The target is CtsR, a bacterial transcriptional regulator.

Target sequence: MQNRNISDIIEQYLKSILKESPSIEIKRSEIAQQFDCVPSQINYVIKTRFTVQNGYLVESKRGGGGYIRIEKVDLVDDAEYLNELIEYTGESITETDAFKVVQALYENHFLNRREANLILSTFNRNVLAFSDHEIEDIVRARILKSVINRLKCAD

Starting minibinder sequence: EIRFSPEAIERLARFLLRRGRESGMTADEFDDMLSEIGQAPDYSDDFIDALAEALTEYRMWEFLRQ

Backbone model:
């Protein structure tokens, strides 16, 4: 591996700790100091690399005290994993968040690439084309949940 | 921390996405660029959210082209 950025380095460090303990609590400022970067860089790493779709639960302490709790969720049970994605999708989901869900389904072998592309094509902004983005997001969520529920029933 | 208006953030995100696509960056290279932008100064959550969103949008664009 010859290309790595500071975000990749921080990600690998946090994931290595999570392999030893399935739950950790960190202070952004302490991690930032350790890696000689600013606290907002830690936010970038958390937002881009530690998502529910990838098996991580992230919680910020109430009051914004700079603490972040990260928990590795063991995704051994397919049905539980799919239920987590349904809950994440909720009643409304943006195009980019829906992509994260579809990509996770693809990476975890619930969908092949053709299936993923077909699903993405059904709810992209140009196809739904609602002037009201709130309605667009609600319809997208319903479509995505229908797909995930079918995957649960298909075996 | 540094704050920008919502309009300025959106304008920057669109610019970065266009630049990445026109330059032929892979999604990993685009991530590298965003990570470098985010190293300093200490940006507001709104700005960092926009960078993370731009990365997801770029990954989606790359995925659909395959």
């Amino acid at each position: 591996m010859q290309n790595r950025n500071i975000s990749d380095i921080i990600e690998q460090y946090l994931k290595s700790i999570l392999k030893e303990s399935p739950s950790i609590e960190i202070k952004r400022s302490e991690i930032a100091q350790q890696f000689d970067c600013v606290p907002s860089q830690i936010n970038y790493v958390i937002k881009t690399r530690f998502t529910v779709q990838n098996g991580y639960l992230v919680e910020s302490k109430r009051g914004g005290g700079g603490y972040i709790r990260i928990e590795k969720v063991d995704l051994v049970d397919d049905a539980e994993y799919l239920n987590e994605l349904i809950e994440y999708t909720g009643e409304s989901i943006t195009e980019t968040d829906a992509f994260k869900v579809v990509q996770a389904l693809y990476e975890n072998h619930f969908l092949n690439r053709r299936e993923a592309n077909l699903i993405l094509s059904t709810f992209n902004r140009n196809v739904l084309a609602f002037s009201d983005h709130e309605i667009e997001d609600i319809v997208r969520a319903r479509i995505l949940k229908s797909v995930i529920n079918r995957l649960k029933c298909a075996d | 921390e540094i704050r920008f208006s919502p309009e300025a953030i959106e304008r920057l995100a669109r610019f970065l996405l266009r630049r990445g696509r026109e330059s032929g960056m892979t999604a990993d290279e685009f991530d590298d660029m965003l990570s470098e932008i985010g190293q300093a100064p200490d940006y507001s959550d709104d700005f960092i959210d926009a960078l993370a969103e731009a990365l997801t949008e770029y990954r989606m664009w790359e995925f659909l082209r395959q």

All structures and binding outcomes described here are computed predictions, not measurements.

Trial 1. What does D49T+R59L do to the starting design, our first incumbent? The binder's Asp49 forms a salt bridge with target Lys47, and its Arg59 rests against target Phe99.

Result: The variant is expected to be a weaker binder and has no reliable pose. Threonine cannot form the salt bridge, which may contribute.

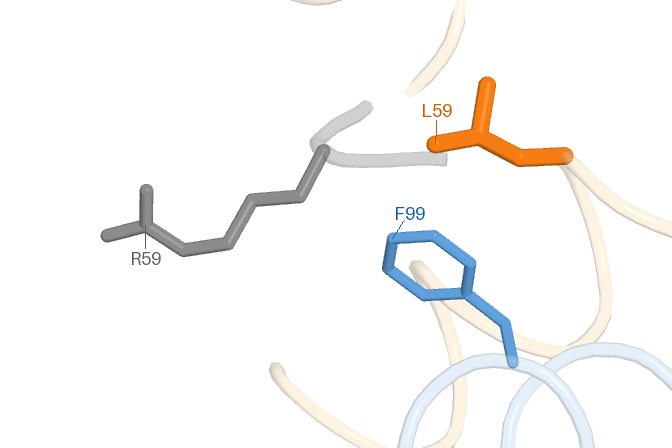
R59L near target Phe99, overlaid on the earlier pose, with the old side chain gray, the new one orange and target residues blue. Throughout, dashed lines are the polar contacts of just the one model drawn; the discussion ignores those that don't recur across predictions.

Trial 2. How does A52D fare? The binder's Ala52 only grazes target Tyr44, Lys47 and Thr48.

Result: The modelled interface deteriorates. Asp52 hydrogen-bonds to target Asn43, but the binder shifts. Its Asp31 leaves target Tyr44 and Arg49 for Lys47, and its Leu34 loses Tyr44. The new bonds apparently do not repay these losses.

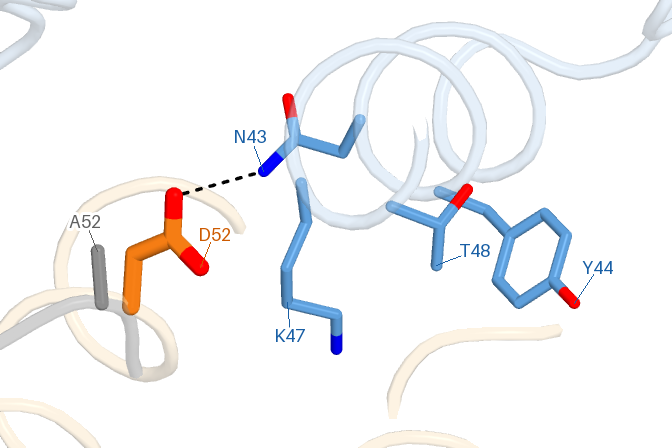
A52D with target Asn43, Tyr44, Lys47 and Thr48.

Trial 3. What follows from D31N+I48V? The binder's Asp31 hydrogen-bonds to target Tyr44 and pairs with Arg49, near the like-charged Asp8. Its Ile48 nestles among target Ser40, Asn43, Tyr44 and Lys47.

Result: A much weaker binder is expected, with no dependable pose. The lost charge, the smaller hydrophobic side chain or both could be responsible.

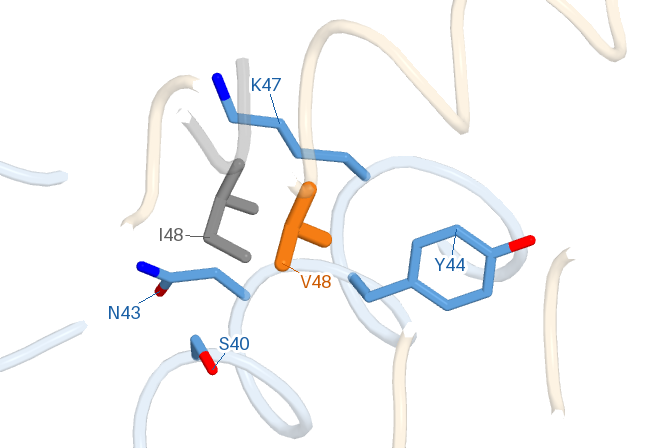
I48V with target Ser40, Asn43, Tyr44 and Lys47.

Trial 4. What about I48K+E57D? The binder's Ile48 sits against those same four target residues, while its Glu57 just brushes target Thr96.

Result: The modelled interface deteriorates sharply, leaving the pose uncertain. A positive charge beside target Lys47, in place of hydrophobic packing, is the likelier cause, though neither swap is tested alone.

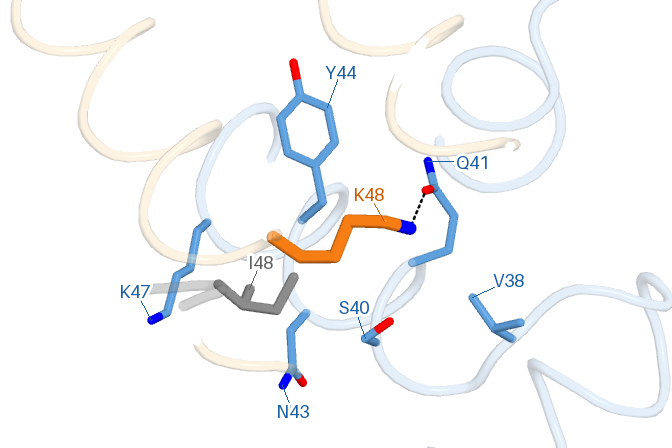
I48K with target residues including Ser40, Asn43, Tyr44 and Lys47.

Trial 5. How does L34I+D45L compare? The binder's Leu34 lies against target Tyr44, and its Asp45 hydrogen-bonds to target Asn43.

Result: This variant is expected to be a weaker binder, and its placement is unclear. Leucine cannot make that side-chain hydrogen bond, and isoleucine's branching may fit less well.

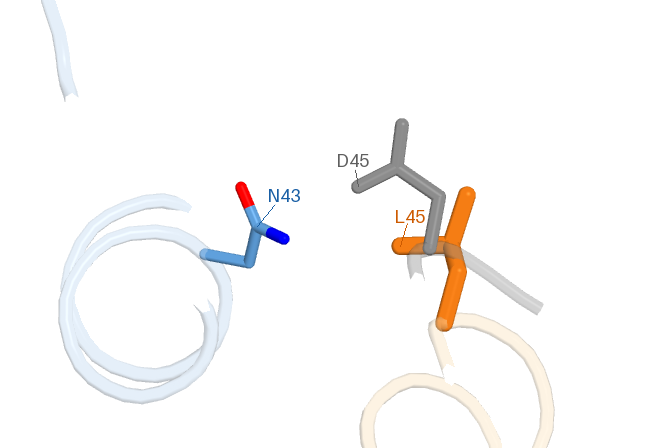
D45L with target Asn43.

Trial 6. What happens with G38S+L51W? The binder's Gly38 lightly contacts target Val38, Ser40 and Gln41, and its Leu51 leans on target Tyr44.

Result: The modelled interface is about as good as before, so the incumbent stays. Ser38 reaches target Tyr44 and makes a backbone hydrogen bond to Ser40, while Trp51 hardly meets Tyr44. Gain and loss may cancel.

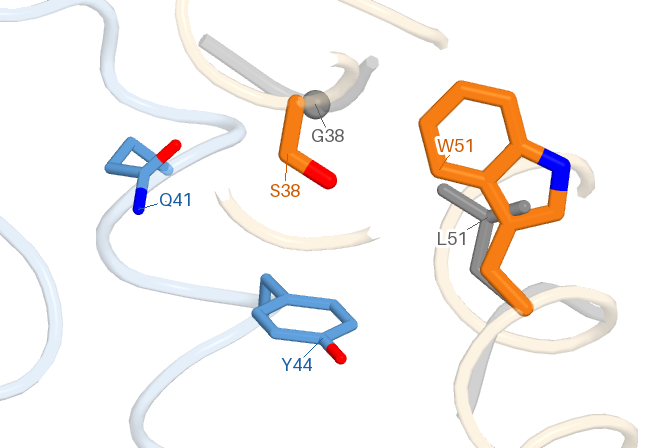
G38S+L51W with target Gln41 and Tyr44.

Trial 7. What is the effect of A52R+L55R? The binder's Ala52 skims target Tyr44, Lys47 and Thr48, and its Leu55 presses on Thr48.

Result: The variant is expected to be a far weaker binder, with no trustworthy pose. Two long, positive side chains probably crowd a surface that already carries target Lys47 and Arg49.

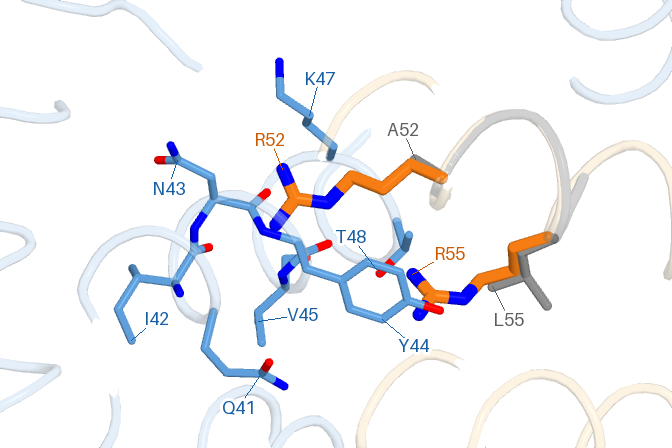
A52R+L55R overlaid on the earlier pose, with target residues including Tyr44, Lys47 and Thr48.

Trial 8. Where does L34I+D49E lead? The binder's Leu34 contacts target Tyr44, and its Asp49 pairs with target Lys47.

Result: The modelled interface deteriorates. Both interactions survive, and binder Gln66 even gains a hydrogen bond to target Arg113, so the contacts do not explain the decline.

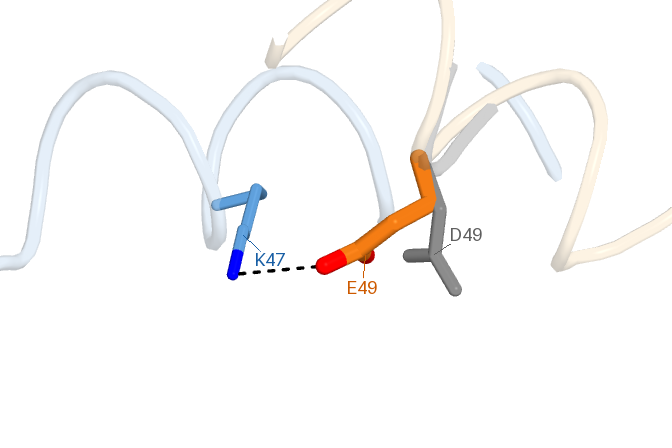
D49E with target Lys47.

Trial 9. What does D28A+D32N change? The binder's Asp28 has no lasting target contact. Its Asp32 hydrogen-bonds to target Asn5 and lies near target Asp8.

Result: The variant is expected to be a stronger binder and becomes the incumbent, carrying both swaps forward. Asn32 keeps the hydrogen bond without a negative charge beside Asp8, while Ala28 stays clear of the target. Less repulsion is a plausible reason, but either swap could contribute.

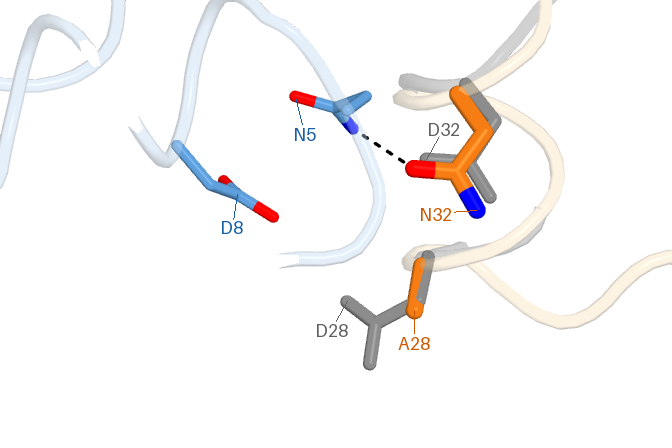
D28A+D32N with target Asn5 and Asp8.

Trial 10. How does N32D+Q39N turn out? The binder's Asn32 bonds to target Asn5. Its Gln39 rests on target Ile6 and makes a backbone hydrogen bond to Gln41.

Result: The modelled interface deteriorates. Asp32 restores the like charge near target Asp8. The shorter Asn39 keeps Gln41 and bonds to the backbone of target Val38, but loses Ile6. Both repulsion and lost packing may matter.

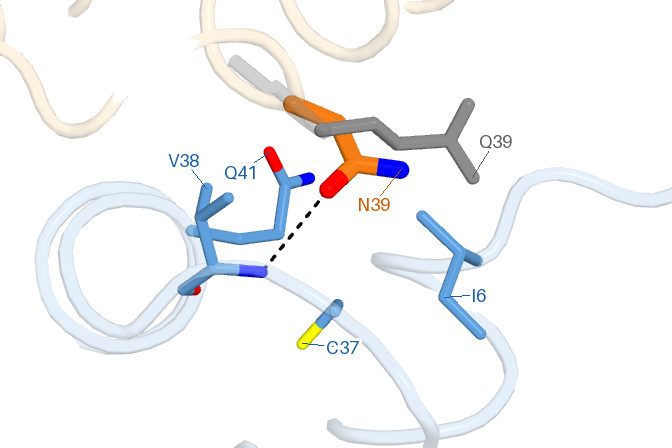
Q39N with target Ile6, Cys37, Val38 and Gln41.

Trial 11. What comes of A40S+L55V? The binder's Ala40 scarcely reaches target Val38, and its Leu55 sits on target Thr48.

Result: A weaker binder is expected. The new Ser40 makes no persistent contact, while Val55 touches target Tyr44 and Thr48. Despite gains elsewhere, binder Asp42 loses both hydrogen bonds to target Ser40, and binder Gln39 its bond to Gln41, which may explain the decline.

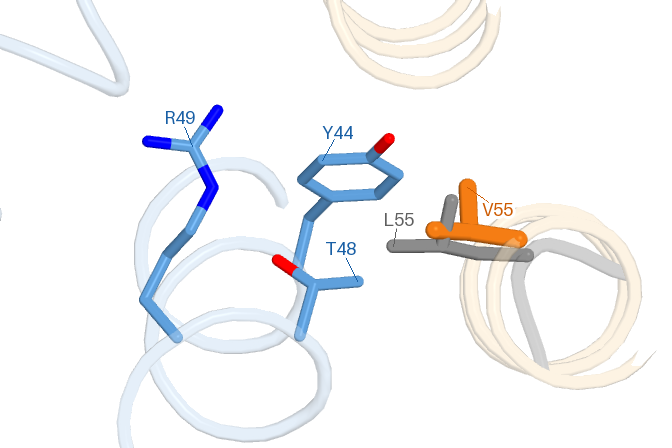
L55V with target Tyr44, Thr48 and Arg49.

Trial 12. What does G38L+P41A do? The binder's Gly38 and Pro41 both graze target Val38 and Ser40, and Gly38 also skims Gln41.

Result: The modelled interface improves, and both swaps enter the incumbent. Leu38 packs against target Tyr44, while Ala41 remains peripheral. Covering the aromatic ring may outweigh the loss of binder Leu51's contact with it and Gln39's bond to target Gln41, though the swaps are not separated.

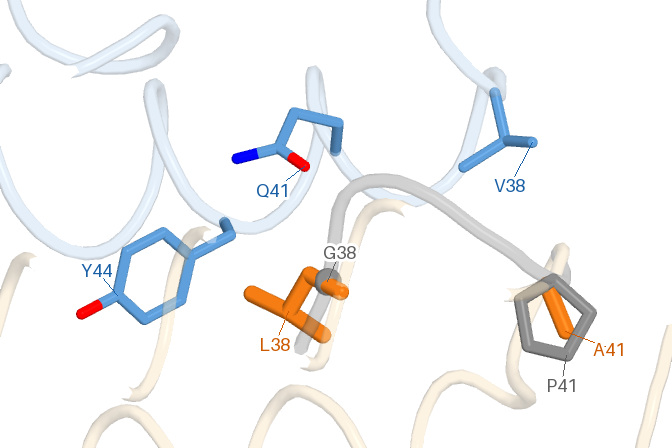
G38L+P41A with target Val38, Gln41 and Tyr44.

Trial 13. How does L38M compare? The binder's Leu38 lies against target Tyr44.

Result: This variant is expected to be a weaker binder. Met38 still touches Tyr44, and binder Gln39 regains its bond to target Gln41, so the contacts offer no clear cause. Branched leucine may fit better than flexible methionine.

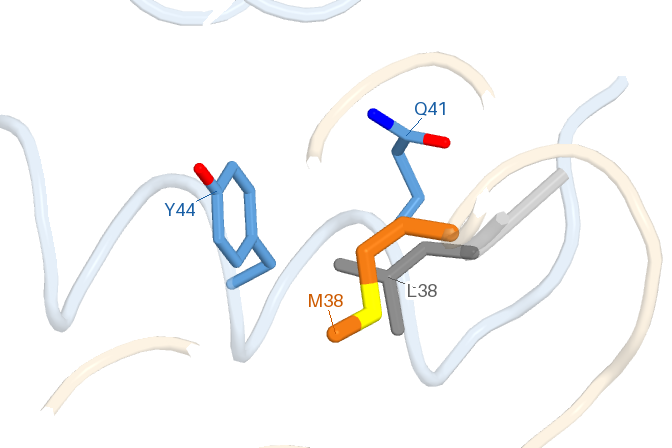
L38M with target Gln41 and Tyr44.

Trial 14. What follows from S35N? The binder's Ser35 touches target Asn5 and hydrogen-bonds to Ser7.

Result: A stronger binder is expected, and Asn35 joins the incumbent. It keeps both contacts and adds hydrogen bonds to target Gln41 and the backbone of Ser7. The longer amide, both donor and acceptor, probably bridges this polar patch better than a hydroxyl.

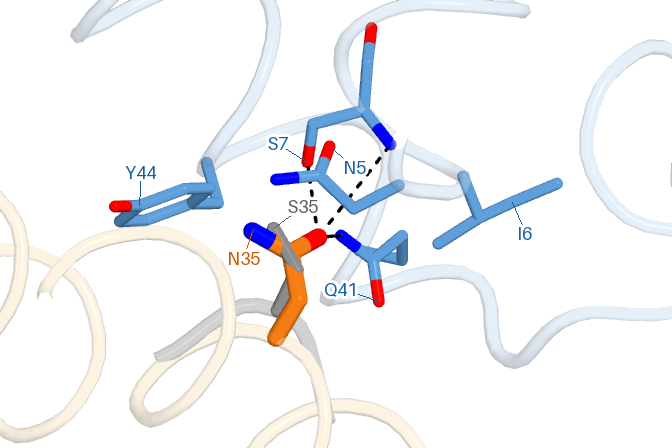
S35N with target Asn5, Ile6, Ser7, Gln41 and Tyr44.

Trial 15. What happens with L38V+M60A? The binder's Leu38 covers target Tyr44, and its Met60 spans target Glu95 and Phe99.

Result: The modelled interface deteriorates. Val38 touches target Gln41 and Tyr44, but Ala60 keeps only Phe99. Binder Arg59 slips off Phe99, and Asn35 loses its bond to the backbone of target Ser7. The smaller side chains probably loosen the fit.

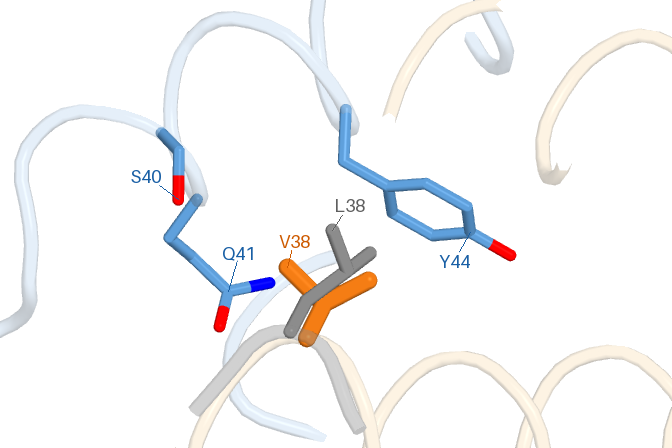
L38V with target Ser40, Gln41 and Tyr44.

Trial 16. What about D31S? The binder's Asp31 hydrogen-bonds to target Asn5 and Tyr44 and forms a salt bridge with Arg49, while lying near Asp8.

Result: The variant is expected to be a much weaker binder. Ser31 retains only the bond to Asn5. Binder Leu34 also loses target Tyr44, Leu55 loses Thr48, and Asn35 loses the Ser7 backbone. The carboxylate appears to anchor this region, outweighing any repulsion from Asp8.

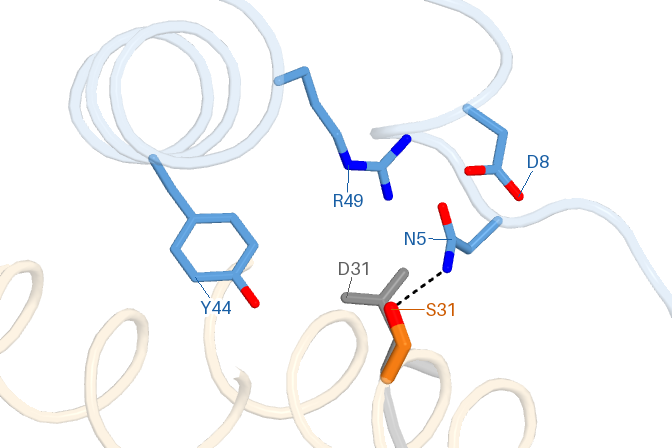
D31S with target Asn5, Asp8, Tyr44 and Arg49.

The best design overall is the incumbent from trial 14, carrying D28A+D32N+S35N+G38L+P41A. It is expected to be a much stronger binder than the start, and its interface is modelled with confidence.

Final sequence: EIRFSPEAIERLARFLLRRGRESGMTAAEFDNMLNEILQAADYSDDFIDALAEALTEYRMWEFLRQ

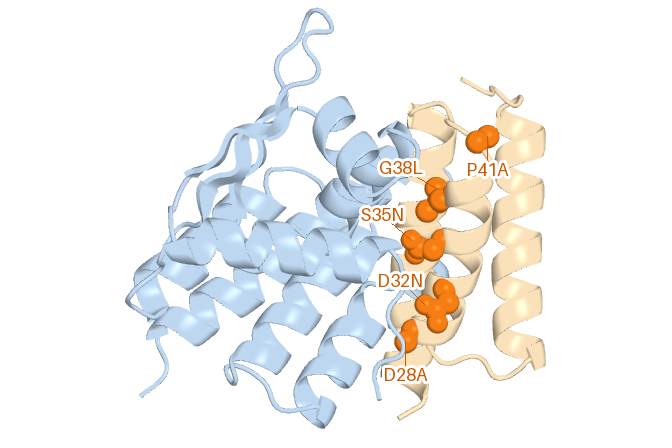
The final complex, with the target pale blue, the binder pale orange and side chains that differ from the start as orange spheres.

For this target, the predictions favor an aspartate at binder position 31, facing target Arg49 and Tyr44, and neutral amides at 32 and 35 for the patch around target Asn5, Ser7 and Gln41. They favor hydrophobic cover for target Tyr44 from binder Leu34, Leu38 and Ile48, with Leu55 on target Thr48. Binder Asp49 pairs with target Lys47, Asp42 hydrogen-bonds to target Ser40, and Gln39 reaches target Ile6.

Farther along, binder Glu53 and Thr56 meet target Thr96, while Arg59, Met60, Phe63 and Leu64 cover the surface around target Phe99 and Leu120. This region is little tested.

The predictions argue against removing the charge at binder position 31, or using aspartate at 52 or methionine at 38. With less certainty, because the swaps came in pairs, they also disfavor a negative charge at 32, positive side chains at 48, 52 and 55, and smaller hydrophobic residues at 38, 48, 55 and 60.